# Changing a minibinder against a Flavobacterium EF-hand protein

The target is an EF-hand domain-containing protein from Flavobacterium.

Target sequence: MNKVMRLPFFTLLFICCTNSVKVQAQTSADSDLQLKELLFRKYKREVQAYDKKKFDALFFEFFQKQKDQNSTLTKEEFYTYTTKIAAYSEKLGMLYKNQKEEAQRTKQEWLDKSYSDYLQSKKH

Starting binder sequence: SEEEERISRWLRMMSLLMRKMEALMRLRRRLREAEPGSEEAEELEEEIRRLERELAEAFREFLRSNPEDIREEIEEFLEED

Predicted complex (target, then binder):
């Protein structure tokens, strides 16, 4: 009696683990996309006012924080940097029409960066 | 035209610096997972040093386009390595 009851629990545990992984991954990706869109809209106008000096300082600050092995950005901090860089890339494509295609590719590259990938490269 | 080439080069330099940093972080992760003193660890350490030199050189090229006060901050950062 007791030993027969364990088989359903193992099956349920396996299904739950599989579903939890899929739901967790989908939920994280959905929330990441929502956060990126929010941050891009929030900072687009500010970044459009950046001159080259201010943008270079932002990019260098982000790079310093990535290189520092003793600190880890939060998800919001990481996506704040990547979305601001994406917004500046979009601005460059608007100002320099001959570079619009390359600027759009750069914008998308920065929007597509993943916090989970950042965490994996940073820890362990 | 010349400014367009500067903008294009600058966009490519940002991508290059980021790719090199990401590669460096992946190598550092692999080194932490490798057995200390192993042949794998020694090979990873050598590759990390090579990539660090490449990254420093790429950053110095990026510095040429920066205002002087930002350049000084970047140079201090590079010397700490």
């Amino acid at each position: 009696m007791n030993k027969v009851m364990r088989l359903p629990f193992f099956t349920l545990l396996f299904i739950c683990c599989t579903n939890s992984v899929k739901v967790q991954a989908q939920t994280s990706a959905d929330s990441d996309l929502q956060l990126k869109e929010l941050l891009f809209r929030k900072y687009k106008r500010e970044v459009q006012a950046y001159d080259k000096k201010k943008f270079d300082a932002l990019f260098f600050e982000f790079f310093q924080k990535q290189k520092d092995q003793n600190s880890t950005l939060t998800k919001e901090e990481f996506y704040t940097y990547t979305t601001k860089i994406a917004a500046y890339s979009e601005k460059l494509g608007m100002l320099y029409k001959n570079q619009k295609e390359e600027a759009q590719r750069t914008k998308q590259e920065w929007l597509d960066k993943s916090y989970s990938d950042y965490l994996q490269s940073k820890k362990h | 035209s010349e400014e367009e080439e500067r903008i294009s080069r600058w966009l490519r330099m940002m991508s290059l610096l980021m790719r090199k940093m990401e590669a460096l972080m992946r190598l550092r992760r692999r080194l932490r997972e490798a057995e200390p003193g192993s042949e794998e660890a020694e090979e990873l350490e050598e590759e990390i040093r090579r990539l660090e030199r490449e990254l420093a050189e790429a950053f110095r090229e990026f510095l040429r386009s920066n205002p002087e006060d930002i350049r000084e901050e970047i140079e201090e950062f590079l010397e700490e390595d």

All structures and outcomes here are computed by a prediction model, not measured, and real binding may differ.

## 1. Mutant Asp81Pro

Per the model, binding after Asp81Pro moves neither up nor down relative to the template, the best design so far and for now the starting binder. Asp81, the binder's last residue, forms a salt bridge with the target's Lys67, which uncharged proline gives up. Elsewhere, binder Ser65 gains a backbone hydrogen bond to target Lys52, and binder Ile70 settles against target Ala57. These may compensate, or a salt bridge at a chain end may be worth little. The template stays.

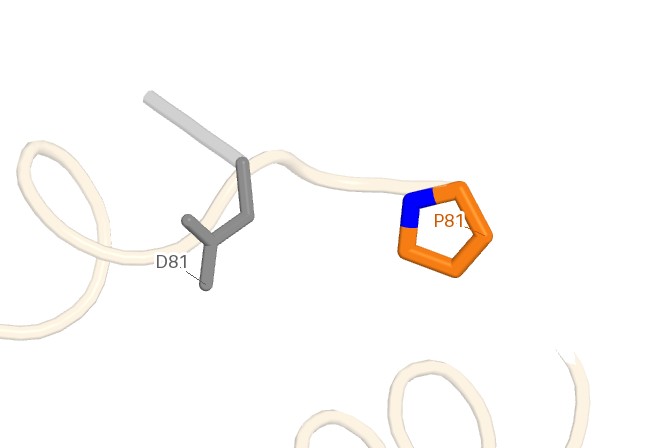
Asp81Pro, with the old binder overlaid on the new pose, the old side chain gray and the new one orange; target residues, blue in these close-ups, are too distant to appear. These views use one predicted model apiece and draw its polar contacts as dashes; the discussion ignores those that don't recur across predictions.

## 2. Mutant Ile74Arg

Against the template, Ile74Arg likely ties on binding. Ile74, in the binder's third helix, rests on the target's Phe60, a natural pairing of hydrocarbon surfaces. The long, charged arginine finds no stable partner. Binder Phe59 and Phe77 also cover that ring in the template, which may make Ile74 dispensable. The change is not kept.

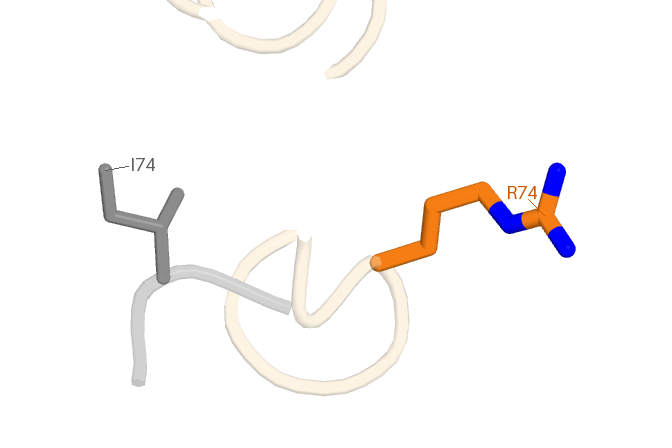
Ile74Arg, with the old binder overlaid on the new pose and no target residue near enough to draw.

## 3. Mutant Phe77Val

The binder is changed by Phe77Val, with no net effect on predicted binding. Phe77, also in the third helix, lies against the target's Phe60, Gln64 and Lys67. The shorter valine still meets Phe60 and Gln64 but no longer reaches Lys67, so the extra reach of the ring seems to add little. The template keeps phenylalanine.

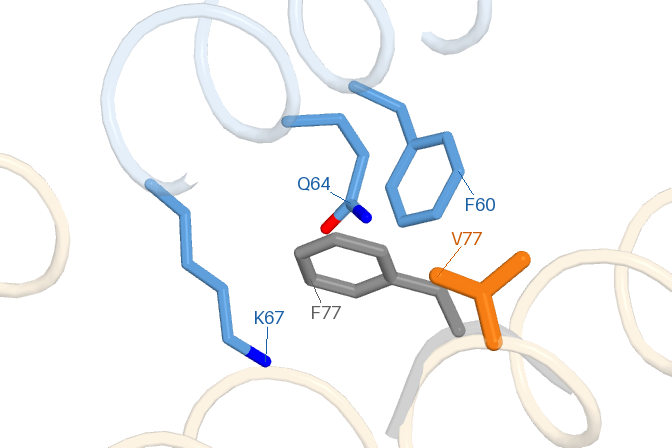
Phe77Val with target Phe60, Gln64 and Lys67.

## 4. Mutant Glu73Asp

With Glu73Asp, the binder's predicted affinity holds steady. Glu73, in the third helix, only grazes the target's Phe60, and aspartate, shorter by a methylene group, makes no lasting contact. A carboxylate has little to offer an aromatic face, so there is probably little to lose. The template is unchanged.

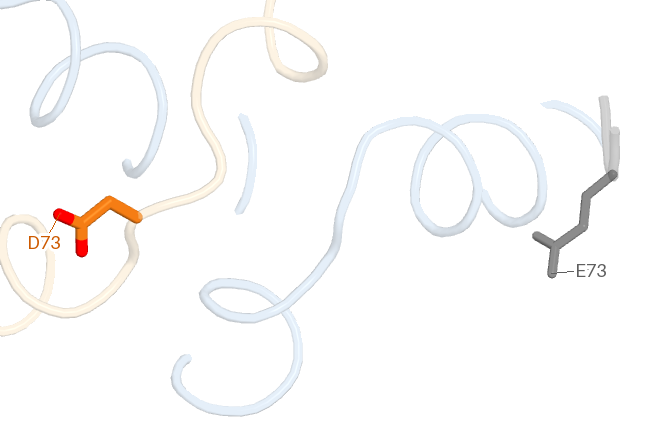
Glu73Asp, with the old binder overlaid on the new pose and no target residue within drawing range.

## 5. Mutant Arg6Trp + Arg19Glu

If Arg6Trp + Arg19Glu is introduced, binding is expected to stay about the same. Neither arginine, both in the binder's first helix, holds on to the target. Trp6 now leans on the target's Lys52, whose hydrocarbon stem suits an aromatic ring, while Glu19 remains without a partner. The added contact and the lower positive charge together bring no clear benefit, and neither change is kept.

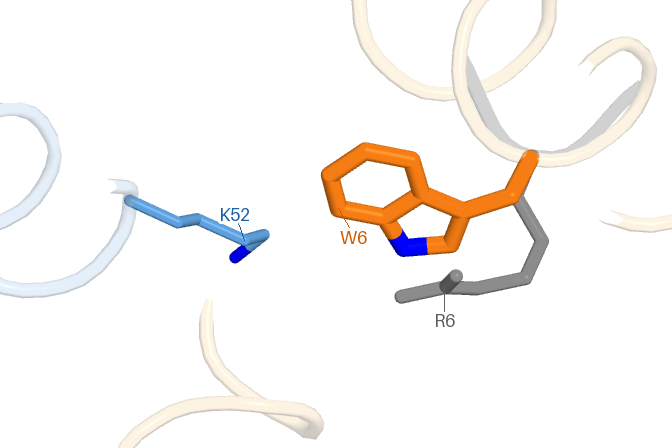
Arg6Trp with target Lys52.

## 6. Mutant Met18Thr + Ile70Tyr

After Met18Thr + Ile70Tyr, modelled binding stays level with the template. Met18 stretches from the binder's first helix to the target's Phe62, Gln66, Trp110 and Lys113, and the short threonine retains only Trp110. In the third helix, Ile70 just brushes target Ala57, whereas tyrosine covers target Lys53, Asp56 and Ala57 and hydrogen-bonds to the Lys53 backbone.

Binder Trp10 also gains a hydrogen bond to target Asp56 and binder Glu73 closes on target Phe60, while binder Phe62 leaves target Phe59. Gains may offset losses, but the two changes cannot be judged separately. The template stays.

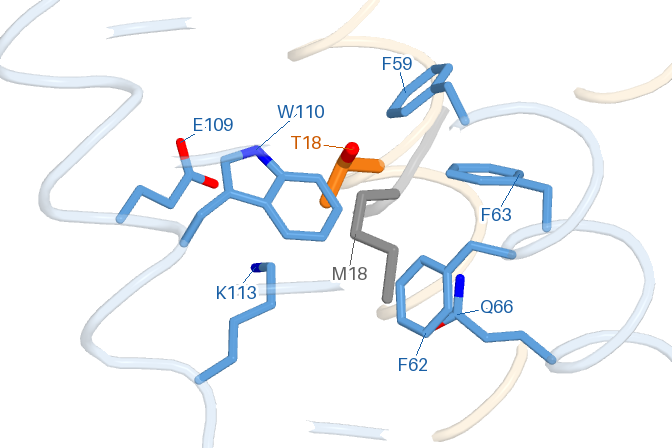
Met18Thr with target Phe59, Phe62, Phe63, Gln66, Glu109, Trp110 and Lys113.

## 7. Mutant Arg19Lys

Arg19Lys likely ties with the template on binding. Lysine preserves the positive charge on the first helix and comes just within reach of the target's Glu109, while binder Arg32 slips off target His124. Arginine, glutamate and lysine all fail to engage firmly from position 19, suggesting that it lies outside the working interface. Arg19 remains.

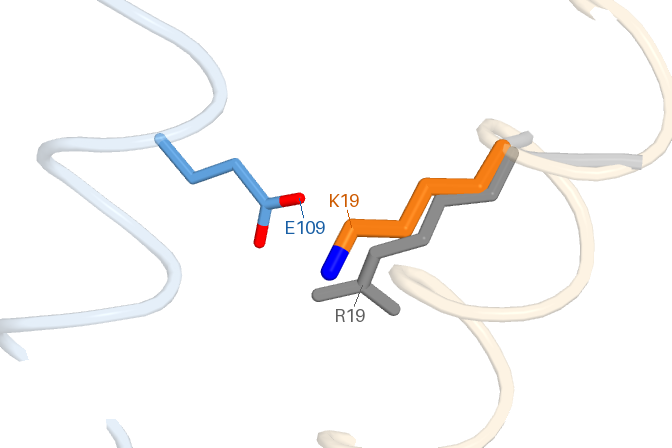
Arg19Lys with target Glu109.

## 8. Mutant Leu11Val

The binder is changed by Leu11Val, and what follows is impairment of predicted binding. Leu11, in the first helix, nestles among the target's Leu92, Glu102, Ala103 and Thr106. The mutant cannot be placed reliably, so its contacts are unknown. Valine is shorter and branches next to the backbone, so it plausibly underfills this site and supports the helix less well. Leucine stays.

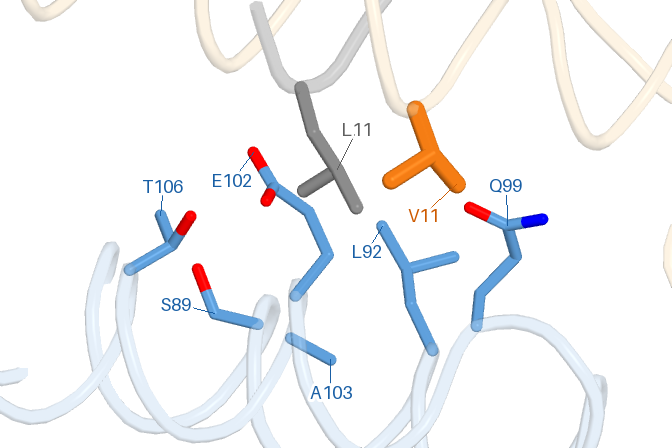
Leu11Val with target Ser89, Leu92, Gln99, Glu102, Ala103 and Thr106.

## 9. Mutant Glu73Gln + Phe77Trp

Through Glu73Gln + Phe77Trp the binder's third helix is modified, and computed affinity holds steady. Gln73 skims the target's Phe60 just as glutamate does. Trp77 retains target Phe60, Gln64 and Lys67, extends to Phe63 and adds a backbone hydrogen bond with Lys67. However, binder Leu55 loses target Phe63, so the larger ring may merely take over a neighbor's job. Neither change is carried forward.

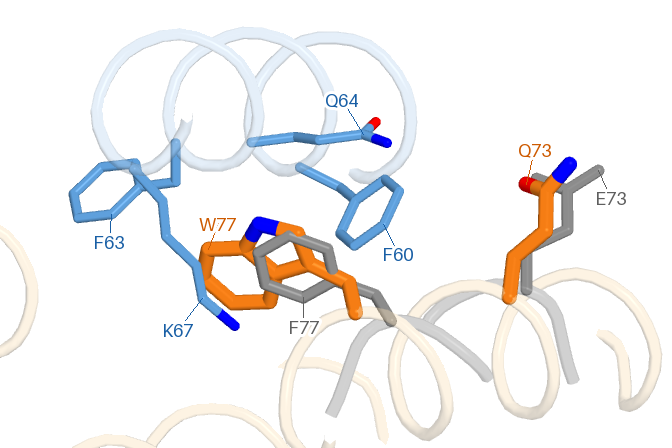
Glu73Gln + Phe77Trp with target Phe60, Phe63, Gln64 and Lys67.

## 10. Mutant Glu22Asp

If Glu22Asp is introduced, binding is predicted to improve. From the middle of the binder's first helix, both acids form a salt bridge with Lys113 in a target loop, so the contacts alone do not explain the gain. One possibility is that the shorter aspartate gives up less freedom of motion in making the same pair. This mutant becomes the template.

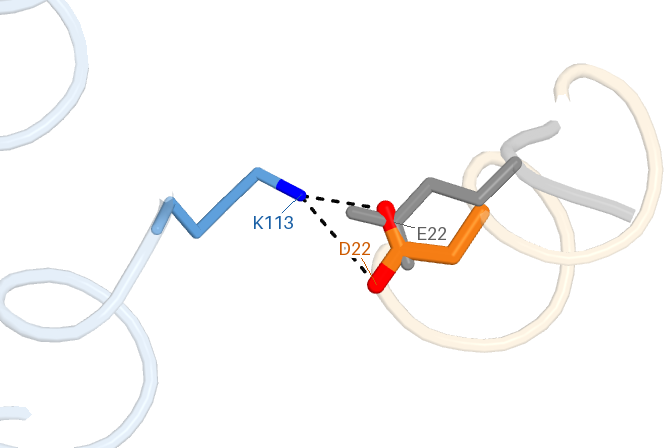
Glu22Asp with target Lys113.

## 11. Mutant Arg28Gln + Leu55Ile

Per the model, binding after Arg28Gln + Leu55Ile moves upward. Arg28, late in the first helix, lies against the target's Gln69 and hydrogen-bonds to the backbone of target Lys67. Glutamine keeps only the Gln69 contact. In the second helix, Leu55 touches target Lys67 in the current template, whereas isoleucine has no consistent partner.

Lost contacts hardly account for a gain. Removing a positive charge near Lys67 might ease repulsion, but neither change is tested alone. Both enter the template.

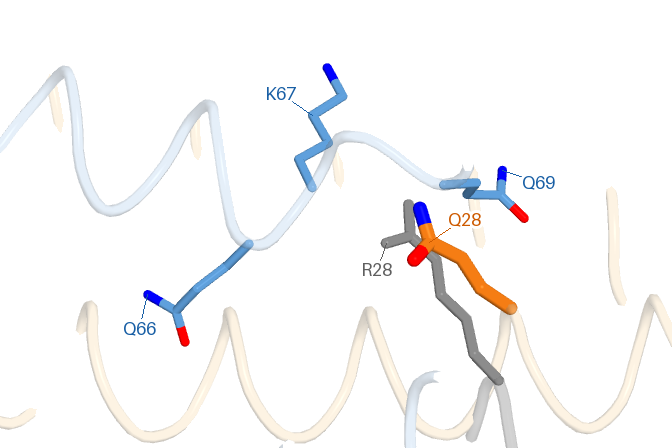
Arg28Gln with target Gln66, Lys67 and Gln69.

## 12. Mutant Leu17Phe + Phe59Pro

Against the template, Leu17Phe + Phe59Pro likely loses on binding, by a wide margin. Binder Leu17, in the first helix, meets the target's Phe59 and Phe63. The binder's own Phe59, in the second helix, meets both of those rings and target Phe60.

The mutant has no trustworthy pose. Proline removes an aromatic ring and lacks the backbone NH that a helix needs, while phenylalanine at 17 could crowd the same patch. Either or both may be responsible, and both are discarded.

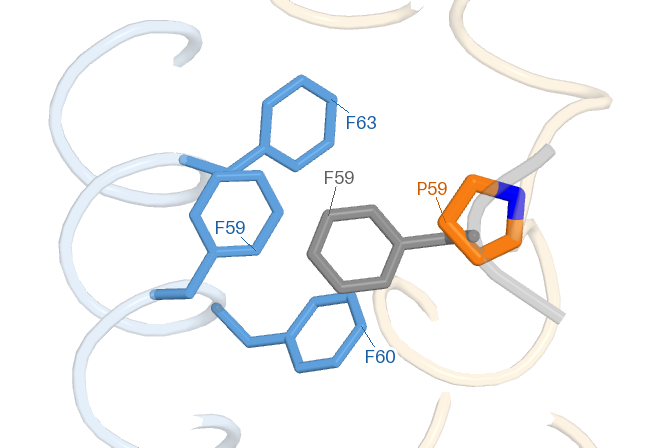
Binder Phe59Pro with target Phe59, Phe60 and Phe63.

## 13. Mutant Met25Asn + Glu68Asp

The binder is changed by Met25Asn + Glu68Asp, and severe impairment of binding is predicted. Met25, in the first helix, lies on the target's Gln66 and Tyr118. Asparagine leaves both and instead touches and hydrogen-bonds to target Ser121. Binder Leu17 loses target Phe63, while binder Ile55 picks it up.

Position 68, in the third helix, is clear of the target with either acid. Suspicion therefore falls on trading a nonpolar side chain for a small polar one at 25, although Asp68 could also weaken its helix. The template stays.

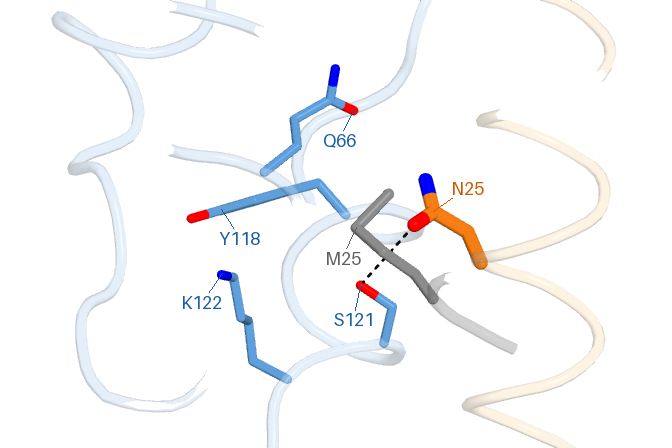
Met25Asn with target Gln66, Tyr118, Ser121 and Lys122.

## 14. Mutant Met25Leu

With Met25Leu, the binder's predicted affinity rises. Leucine holds the target's Gln66 but not Tyr118, and in the third helix binder Leu78 comes to rest on target Phe60. Leucine is nonpolar like methionine, but less flexible and well suited to a helix, which may give a better-defined fit. Together with the previous mutant, this suggests that position 25 prefers a compact hydrophobic group. Leu25 joins the template.

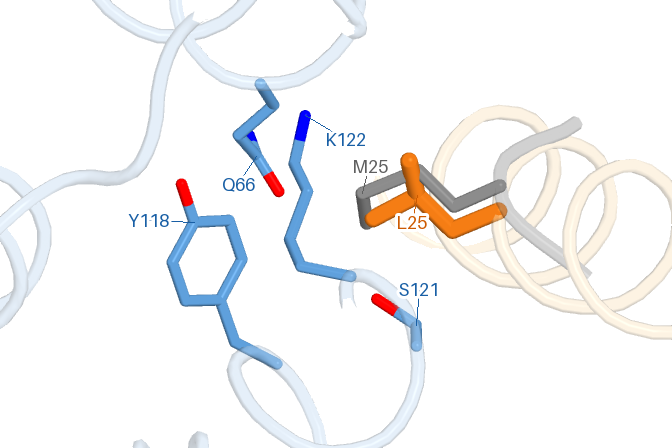
Met25Leu with target Gln66, Tyr118, Ser121 and Lys122.

## 15. Mutant Glu4Tyr

If Glu4Tyr is introduced, binding is expected to weaken sharply. Glu4, near the start of the first helix, lies against Asn98 in a target loop and hydrogen-bonds to it. With tyrosine, the model finds no dependable arrangement of the complex. A bulky ring probably cannot reproduce that polar contact, and a negative charge that helps stabilize the helix's amino end is lost too. Glu4 stays.

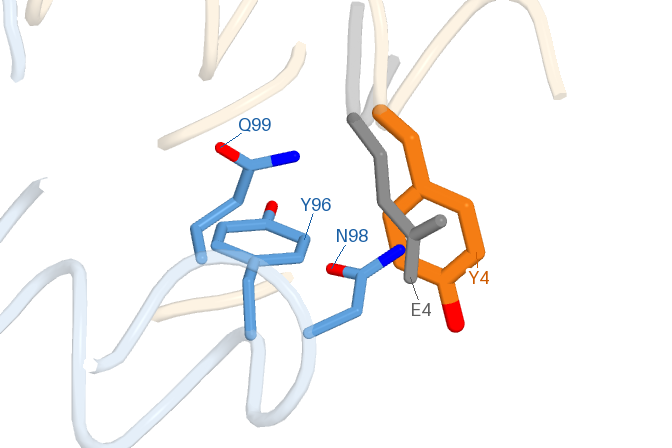
Glu4Tyr with target Tyr96, Asn98 and Gln99.

## 16. Mutant Arg12Leu + Arg32Gln

Modelled binding after Arg12Leu + Arg32Gln moves downward. Both positions are in the first helix. Arg12 forms a salt bridge with the target's Glu102, which leucine merely grazes. Arg32 hydrogen-bonds to the backbone of target Ser121 and Lys123, while glutamine bonds to that of Ser121 and Lys122 and rests on Lys123.

Nearby, binder Leu25 reaches target Ser121, binder Gln28 swaps packing for a hydrogen bond with target Gln69, and binder Arg29 bonds to target Gln120. Farther off, binder Phe62 and Leu78 lose target Asp56 and Phe60, respectively. The missing salt bridge is a plausible cause, though it is not isolated. Both arginines stay.

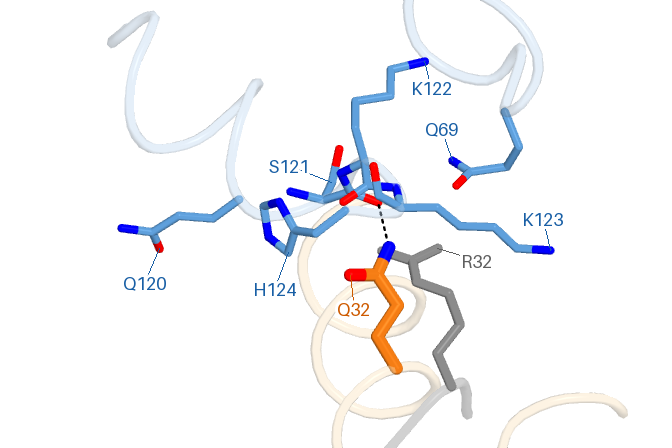
Arg32Gln with target Gln69, Gln120, Ser121, Lys122, Lys123 and His124.

## 17. Mutant Leu25Phe + Phe77Tyr

Leu25Phe + Phe77Tyr likely loses heavily to the template on binding. In the template, binder Leu25 meets target Gln66, and binder Phe77 meets target Phe60, Gln64 and Lys67. The mutant's placement is too uncertain for its contacts to be read. Position 77 accommodates both valine and tryptophan, so size there is an unlikely culprit. A rigid ring at 25 may not fit, though the hydroxyl of Tyr77 cannot be excluded. Neither change is kept.

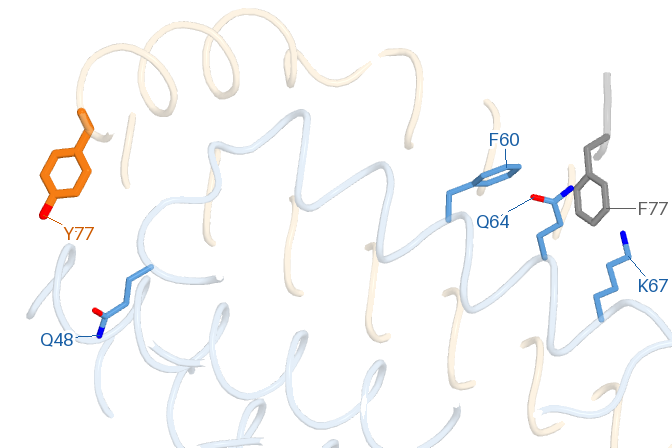
Phe77Tyr, overlaid on the template's pose, with target Gln48, Phe60, Gln64 and Lys67.

## 18. Mutant Asp22Tyr

The binder is changed by Asp22Tyr, and a large impairment of predicted binding follows. Tyrosine gives up the salt bridge with the target's Lys113 and hydrogen-bonds to target Gln66 instead. Binder Met18 loses target Glu109 and binder Arg32 loses its bond to the target's Ser121 backbone, although binder Leu11 gains target Leu92. Both acids at 22 pair with Lys113 and are predicted to outperform tyrosine, so negative charge seems important here, and bulk may add to the cost. Asp22 stays.

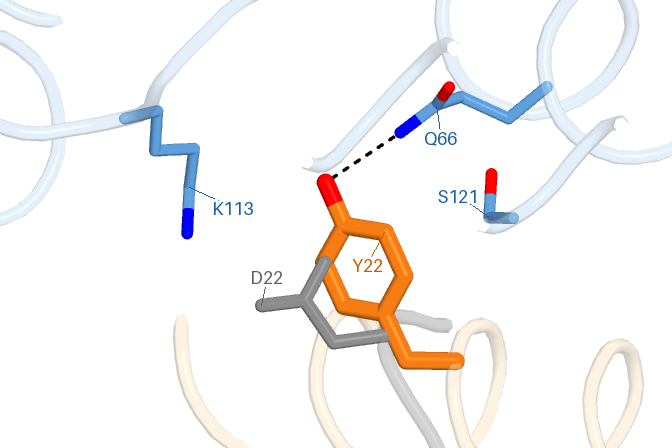
Asp22Tyr with target Gln66, Lys113 and Ser121.

## 19. Mutant Met21Thr + Phe62Leu

Through Met21Thr + Phe62Leu the binder is modified, and its computed affinity rises. Thr21, in the first helix, meets the target's Phe63 and Gln66 just as methionine does. Leu62, in the second helix, keeps the backbone hydrogen bond to target Lys52 and the packing on target Phe59, but drops the contact with target Asp56. Binder Leu24 gains target Lys67, and binder Ile7 loses target Gln99. Smaller side chains may let the helices seat more comfortably, but the credit cannot be divided. Both changes are kept.

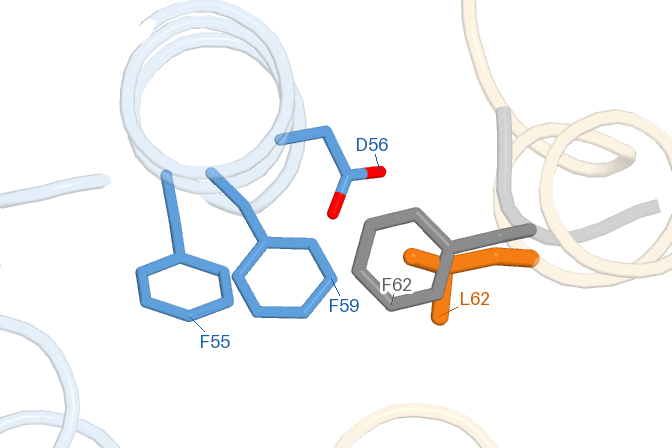
Binder Phe62Leu with target Phe55, Asp56 and Phe59.

## What this target wants from a binder

The best design overall carries Met21Thr + Glu22Asp + Met25Leu + Arg28Gln + Leu55Ile + Phe62Leu. It has a confidently modelled interface and is predicted to bind far better than the starting binder.

Final binder sequence: SEEEERISRWLRMMSLLMRKTDALLRLQRRLREAEPGSEEAEELEEEIRRLEREIAEAFRELLRSNPEDIREEIEEFLEED

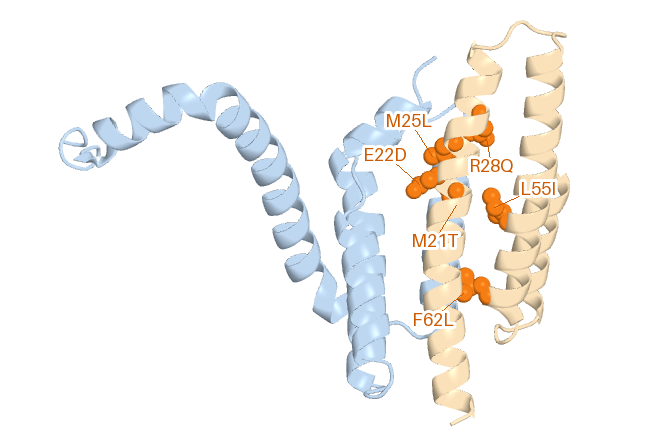
The whole final complex, with the target pale blue, the binder pale orange and side chains that differ from the start as orange spheres.

The predictions favor a long first helix with a hydrophobic face. Binder Leu11 fills the site by target Leu92, Ala103 and Thr106, and binder Leu17 and Phe59 cover the patch formed by target Phe59, Phe60 and Phe63. Binder Ile7, Trp10 and Met14 extend this face, though they are never varied. Moderate size is favored further along, with leucine at binder position 25 and, as a pair, threonine at 21 and leucine at 62.

Around this face, the predictions favor matched polar partners: binder Glu4 for target Asn98, and a short acid at binder position 22 for target Lys113. Binder Arg12 and Arg32 are worth retaining on their joint evidence, while Gln28 with Ile55 is preferred to the original pair. Binder positions 6, 19, 73, 74 and 81 tolerate the changes tried, as does 77 with valine or tryptophan, but extra contacts there bring no clear predicted gain.

The predictions argue against valine at binder position 11 and tyrosine at 4 or 22. With less certainty, because each comes with a second change, they also disfavor proline at 59, phenylalanine at 17, asparagine or phenylalanine at 25, and tyrosine at 77.